# Mutating a minibinder against a Sphingobacteriaceae endonuclease domain-containing protein

The target is an endonuclease domain-containing protein from Sphingobacteriaceae.

Target sequence: MSSIIELCRLLRQRETPAEKVLWQYLRNRQLNNKKFLRQFPLCVQSTIKGNTYYIPDFYCAELKLVIEADGPIHLLKKEYDQNRDEVMKALGLTVLRFKNDEIISNTEAVLNTIMAHL

Starting binder sequence: QLPDFDKMSLKEQKKYALRYIKSLEKKAKREKDPFLKKLARILKRMAKKGVFMIFGGGFTIQVFSDQ

Co-folded model of the target and the binder:
Amino acid sequence: MSSIIELCRLLRQRETPAEKVLWQYLRNRQLNNKKFLRQFPLCVQSTIKGNTYYIPDFYCAELKLVIEADGPIHLLKKEYDQNRDEVMKALGLTVLRFKNDEIISNTEAVLNTIMAHL
Amino acid sequence: QLPDFDKMSLKEQKKYALRYIKSLEKKAKREKDPFLKKLARILKRMAKKGVFMIFGGGFTIQVFSDQ
């Protein structure tokens, strides 16, 4: 628990340009008074061997909504993204995935898609 | 390619986690990336306390202890 919290604090310090753009609209309950969290650890499996956490870019617990801004780090783990989405759906989470250049170049369309889920 | 952690022994999981830390240290030095340097330092400190982290696809992180 405490170890994953420290890691997430570090992850929040590294903000891509796309994450920065999107956060400006999600922070402070700006979208329909919904609270979004950055890099919040979701425990998706707990066994005697240990815990598995998913750390979405943005998360709204009230809506069970995850928003992912796909950046360069994502390219290193691309084959796992399909399994990740299936696990999130099984946990009752809705996953919206946007490419970084889509977020930067077409911000309004991205926000309209997000708002359709609020 | 990510290993199947459910099929790995604790010893194999620890070895993989320690190799990942070394690779982060090398990448941080090569790219002069202060974020990767801090990440490697945190993971190394936790490993010294017996707490290991393995990164899966999509930023899924398995956290386990050798205690």
């Amino acid at each position: 628990m405490s170890s994953i919290i420290e890691l997430c604090r570090l992850l929040r310090q590294r903000e891509t340009p796309a994450e920065k753009v999107l956060w400006q609209y999600l922070r402070n309950r700006q979208l329909n008074n919904k609270k979004f969290l950055r890099q919040f650890p979701l425990c998706v499996q707990s066994t005697i061997k240990g815990n598995t956490y998913y750390i979405p870019d943005f998360y709204c617990a009230e809506l069970k909504l995850v928003i992912e801004a796909d950046g360069p780090i994502h390219l290193l783990k691309k084959e796992y993204d399909q399994n990740r989405d299936e696990v999130m759906k099984a946990l009752g989470l809705t996953v919206l995935r946007f490419k970084n250049d889509e977020i930067i170049s077409n911000t309004e369309a991205v926000l309209n898609t997000i708002m359709a889920h609020l | 390619q990510l290993p199947d952690f459910d099929k790995m022994s604790l010893k194999e999981q620890k070895k993989y986690a320690l190799r990942y830390i070394k690779s982060l240290e090398k990448k941080a030095k090569r790219e002069k990336d202060p974020f990767l340097k801090k990440l490697a330092r945190i993971l190394k400190r936790m490993a010294k306390k017996g707490v290991f982290m393995i990164f899966g696809g999509g930023f899924t992180i398995q956290v386990f202890s050798d205690q």

All structures and binding outcomes here are computed predictions, with no measurements behind them.

## The binder's helices and the target's N-terminal end

Lys27, in the binder's first helix, has no lasting contact with the target. How does mutating Lys27 to Ile affect binding?

Negatively, by prediction, and no reliable bound arrangement emerges. The contacts do not explain why, and the starting design remains the parent, the design on which the next mutant is built.

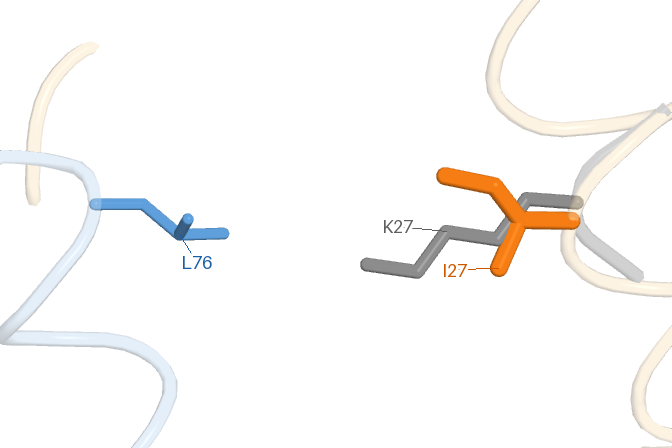
Lys27 to Ile, overlaid on the parent's pose near target Leu76, with the old side chain gray, the new one orange and target residues blue. In every panel, a dashed line is a polar contact in that particular model; only those that persist from model to model count as bonds in the text.

Binder Met46, in the second helix, rests against target Ser3 and Glu6. Does the Met46 to His mutant hold the target more tightly?

Seemingly yes: its predicted grip is far tighter. The binder shifts, and His46 keeps the Ser3 contact while hydrogen bonding to Glu6. A ring that can donate a hydrogen bond probably suits this polar, acidic spot better than methionine does. This mutant becomes the parent.

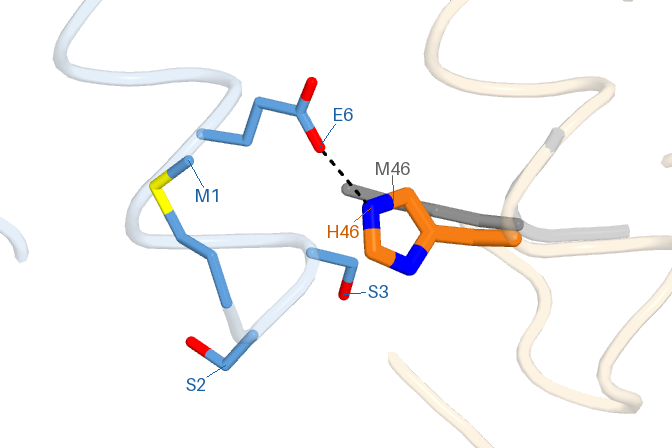
Met46 to His, with target Met1, Ser2, Ser3 and Glu6.

Binder His46 meets target Ser3 and Glu6, while Met53, on the binder's first strand, covers target Ser3, Ile4 and Leu7. Is combining His46 to Phe with Met53 to Phe bad news for binding?

Yes, predicted binding suffers badly, and the binder cannot be placed with confidence. Phenylalanine cannot supply the hydrogen bond to Glu6, and the rings may crowd each other, but this mutant cannot separate their effects.

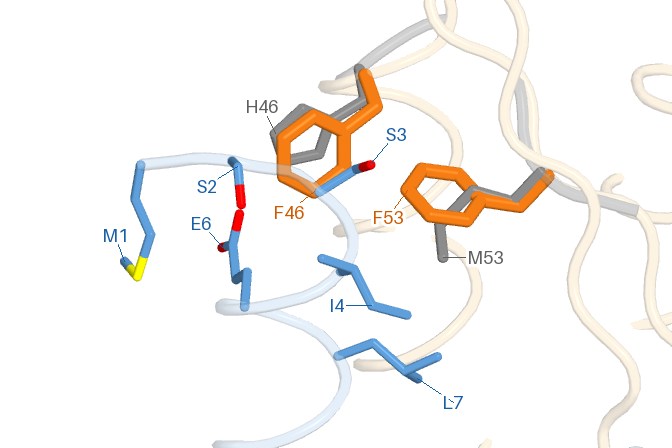
His46 to Phe and Met53 to Phe, overlaid on the parent's pose near target Ser3, Ile4, Glu6 and Leu7.

## The paired strands and the patch around target Ser3

Val63, on the binder's second strand, forms a backbone hydrogen bond with target Asn51 and leans on target Tyr53. Does the Val63 to Tyr mutant outperform the parent?

No, it is predicted to underperform by a wide margin. Tyr63 keeps those interactions, adds packing with Asn51 and hydrogen bonds to Tyr53. Elsewhere, however, binder Asp6 loses its backbone hydrogen bond to target Lys49, and binder Phe59 leaves target Lys77. Accommodating the larger ring may cost more than its local contacts return.

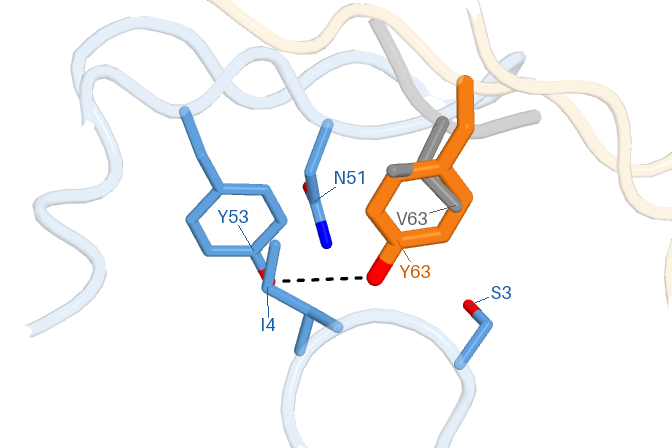
Val63 to Tyr, with target Ser3, Ile4, Asn51 and Tyr53.

The parent's His46 still touches target Ser3 and hydrogen bonds to target Glu6. What is the impact of His46 to Phe alone?

Strongly negative, in the prediction. The binder shifts, and Phe46 settles against target Ser3, Ile4 and Leu7. Binder Ile42 and Leu43 gain contact with Leu7, but binder Phe55 loses it, among other rearrangements. The new hydrophobic packing apparently cannot make up for the bond to Glu6.

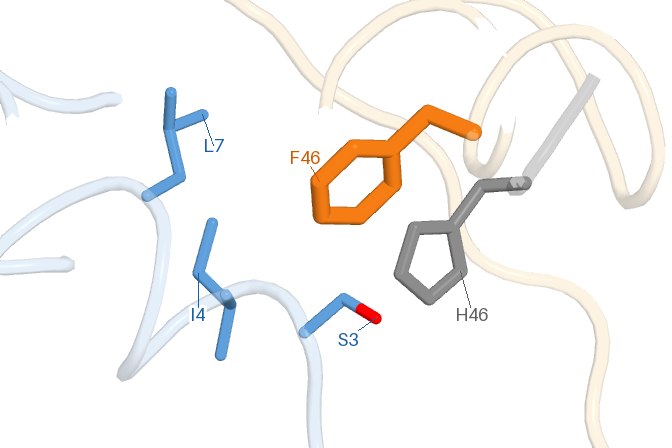
His46 to Phe, with the parent overlaid on the new pose near target Ser3, Ile4 and Leu7.

Leucine offers a smaller hydrophobic replacement for the same histidine beside target Ser3 and Glu6. Does the His46 to Leu mutant hold on more tightly?

Seemingly not; its modelled grip loosens greatly. The binder shifts, leaving Leu46 against Ser3 alone, while binder Phe59 trades target Lys77 and Arg84 for Leu11. Methionine, phenylalanine and leucine all trail histidine, which points to hydrogen bonding more than size.

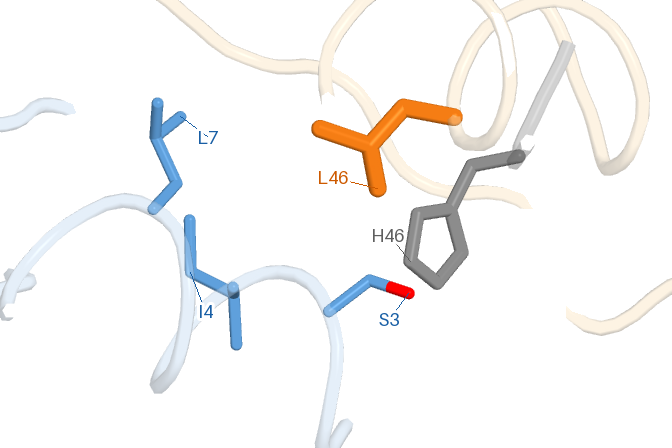
His46 to Leu, with the parent overlaid on the new pose near target Ser3, Ile4 and Leu7.

## The edges of the interface

Val51, on the binder's first strand, only grazes target Ser3. Is Val51 to Arg bad news?

Yes, expected binding falls sharply, and no dependable pose is found. Valine favors strands, and a long, charged replacement may disturb the binder's own packing, though the contacts cannot confirm this.

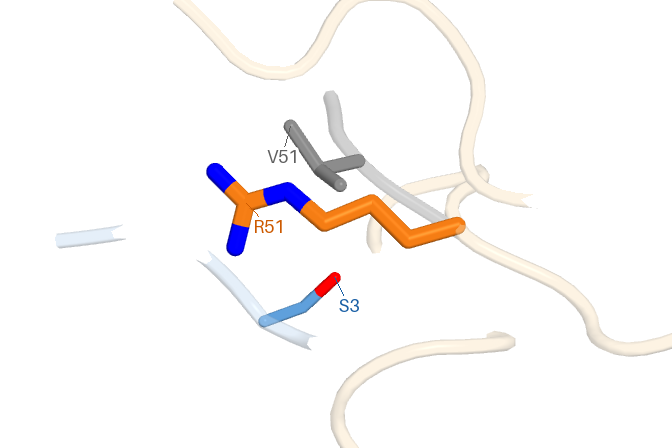
Val51 to Arg, with target Ser3.

Tyr20, in the binder's first helix, brushes target Leu76. Does the Tyr20 to Ile mutant bind better than the parent?

No, its computed binding is far worse. Ile20 makes no persistent target contact, the binder moves, and its Phe59 loses target Lys77. So faint an original contact hardly explains the loss; the tyrosine may instead support the binder's shape.

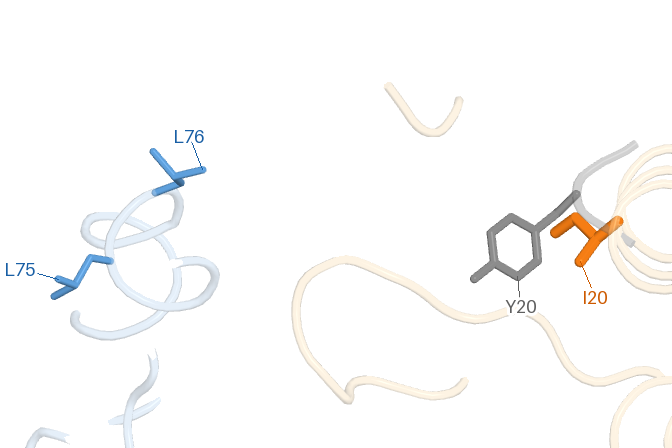
Tyr20 to Ile, with target Leu75 and Leu76.

## The binder's strands

Binder Met53 covers target Ser3, Ile4 and Leu7, and binder Val63 meets target Asn51 and Tyr53. How would you describe the impact of Met53 to Phe together with Val63 to Tyr?

Strongly negative, the prediction says. Phe53 misses Ile4, while Tyr63 retains valine's partners. Binder His46 gains a hydrogen bond to Ser3, but binder Asp6 loses target Lys49, and binder Phe59 loses target Lys77 and Arg84. Since Tyr63 is damaging alone, the effect of Phe53 remains uncertain.

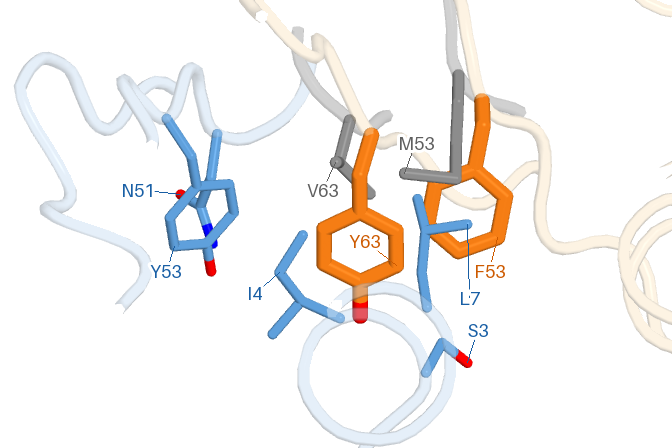
Met53 to Phe and Val63 to Tyr, with target Ser3, Ile4, Leu7, Asn51 and Tyr53.

Phe59, on the binder's second strand, lies against target Ile73, Lys77 and Arg84. Does the Phe59 to Gly mutant grip more tightly?

Seemingly yes, as predicted binding improves. Gly59 only skims target Tyr53, Tyr54, Leu76, Lys77 and Arg84, but binder Leu39 now reaches target Leu75, and binder Ile61 reaches Leu76. Removing the ring may let the binder sit closer to this target loop. Gly59 joins His46 in the parent.

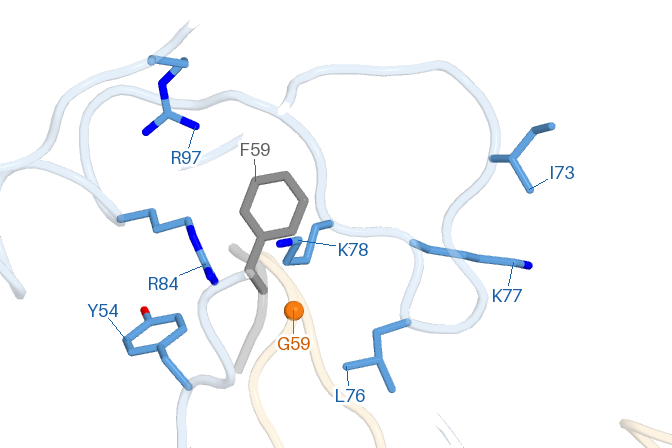
Phe59 to Gly, with target residues including Tyr54, Ile73, Leu76, Lys77 and Arg84.

Nearby, binder Ile61 nestles among target Ile4, Ile55 and Leu76 and pairs its backbone with target Tyr53. Is Ile61 to Val bad news?

No, the predicted news is neutral. Val61 keeps the backbone bond and Ile4, exchanging its other partners for target Leu7. Either branched hydrophobic residue seems adequate, and the parent keeps Ile61.

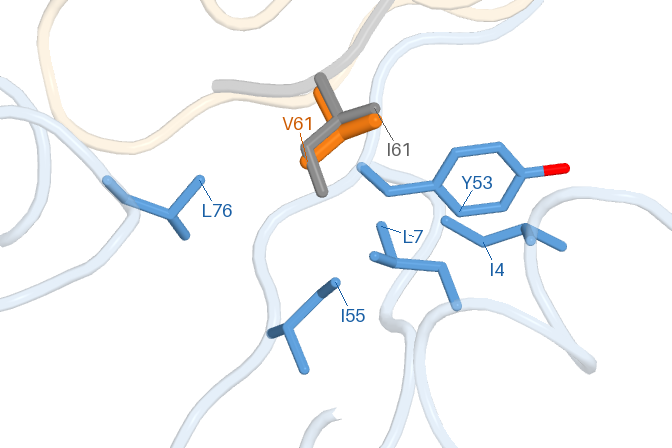
Ile61 to Val, with target Ile4, Leu7, Tyr53, Ile55 and Leu76.

## The binder's second helix

Binder Arg45 forms a salt bridge with target Glu6. Does the Arg45 to His mutant outperform the parent?

No, they are predicted to perform alike, although His45 has no stable target contact. The salt bridge appears dispensable, perhaps because binder His46 also engages Glu6. Arg45 stays.

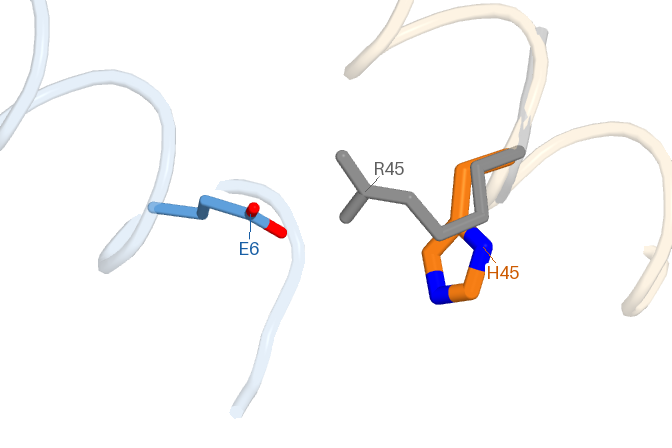
Arg45 to His, with target Glu6.

Starting again from that salt bridge to target Glu6, what is the impact of Arg45 to Pro?

Severely negative in the prediction, with no trustworthy placement of the binder. Histidine gives up the bridge harmlessly, so the likely cause is proline itself, which lacks the backbone amide hydrogen a helix relies on.

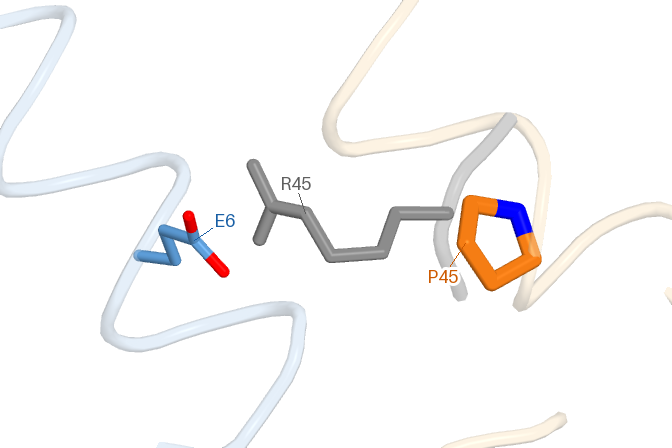
Arg45 to Pro, overlaid on the parent's pose near target Glu6.

Binder Phe35 presses against target Leu10, Leu11, Arg14 and Leu75. Does the Phe35 to Met mutant hold on more tightly?

Seemingly not; its computed grip stays similar. Met35 retains all those partners except Leu75, suggesting that hydrophobic bulk matters here more than an aromatic ring. The parent keeps Phe35.

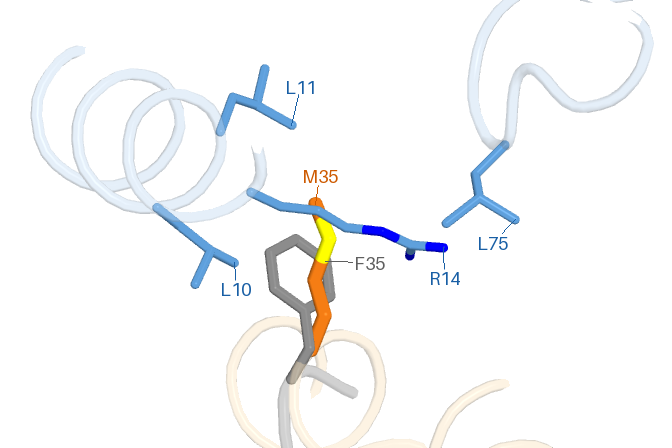
Phe35 to Met, with target Leu10, Leu11, Arg14 and Leu75.

## The two faces of the binder's strands

The parent's Met53 spans target Ser3, Ile4 and Leu7. Is Met53 to Ser bad news?

Yes, predicted binding suffers. The binder adopts a different pose in which Ser53 scarcely reaches Leu7. A short, polar side chain probably leaves this largely hydrophobic patch poorly covered, and Met53 stays.

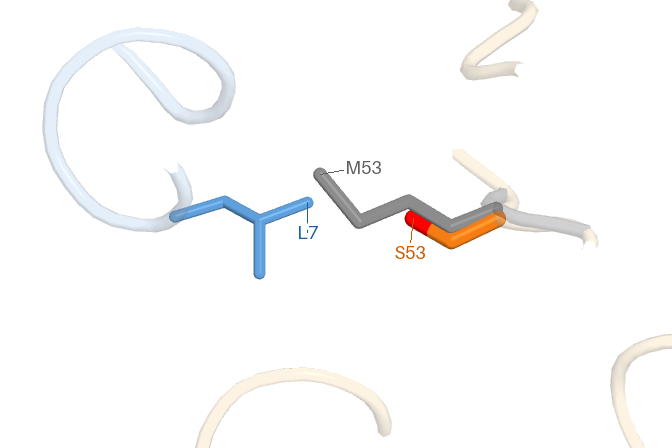
Met53 to Ser, with the parent overlaid on the new pose near target Leu7.

Binder Thr60 touches target Thr52 and Tyr54, while binder Gln62 touches and hydrogen bonds to Thr52. Does a mutant with Thr60 to Arg and Gln62 to Met outperform the parent?

Yes, it is predicted to bind better, and both mutations are kept. Arg60 retains threonine's partners, while Met62 only brushes target Asn51 and Thr52. Binder Gly58 and Gly59 gain backbone hydrogen bonds with target Lys77, and binder His46 reaches target Ser2, although binder Ile61 loses target Leu76. The added backbone pairing may explain the gain, but neither mutation can be credited alone.

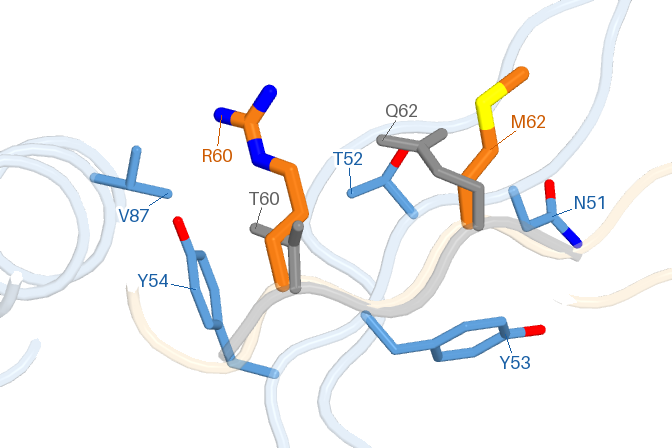
Thr60 to Arg and Gln62 to Met, with target Asn51, Thr52, Tyr53, Tyr54 and Val87.

## The whole interface

The best design combines Met46 to His, Phe59 to Gly, Thr60 to Arg and Gln62 to Met. Its interface is confidently modelled, and its predicted binding is far better than the starting design's.

Its sequence is: QLPDFDKMSLKEQKKYALRYIKSLEKKAKREKDPFLKKLARILKRHAKKGVFMIFGGGGRIMVFSDQ

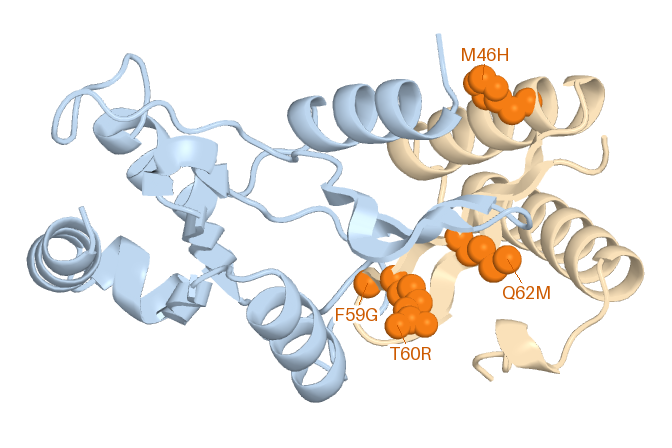
The final complex, with the target pale blue, the binder pale orange and side chains that differ from the start as orange spheres.

The predictions favor a binder that covers the target's N-terminal helix with sizeable hydrophobic side chains. Binder Phe35, Leu39 and Ile42 gather around target Leu10, and binder Met53 and Phe55 cover target Leu7. Methionine also serves at binder position 35. Facing target Glu6, they favor a hydrogen-bonding histidine at binder position 46, while the neighboring salt bridge appears optional.

They also favor backbone pairing, with binder positions 61 and 63 bonded to target Tyr53 and Asn51, and binder Gly58 and Gly59 along the target loop at Lys77. On the binder, that means glycine at 59, isoleucine or valine at 61 and valine at 63, with Arg60 and Met62 supported only as a pair.

The binder substitutions they disfavor are hydrophobic residues at 46, serine at 53, tyrosine at 63 and proline at 45. They also argue for caution with binder Tyr20, Lys27 and Val51, where mutations lower predicted binding despite little or no contact with the target.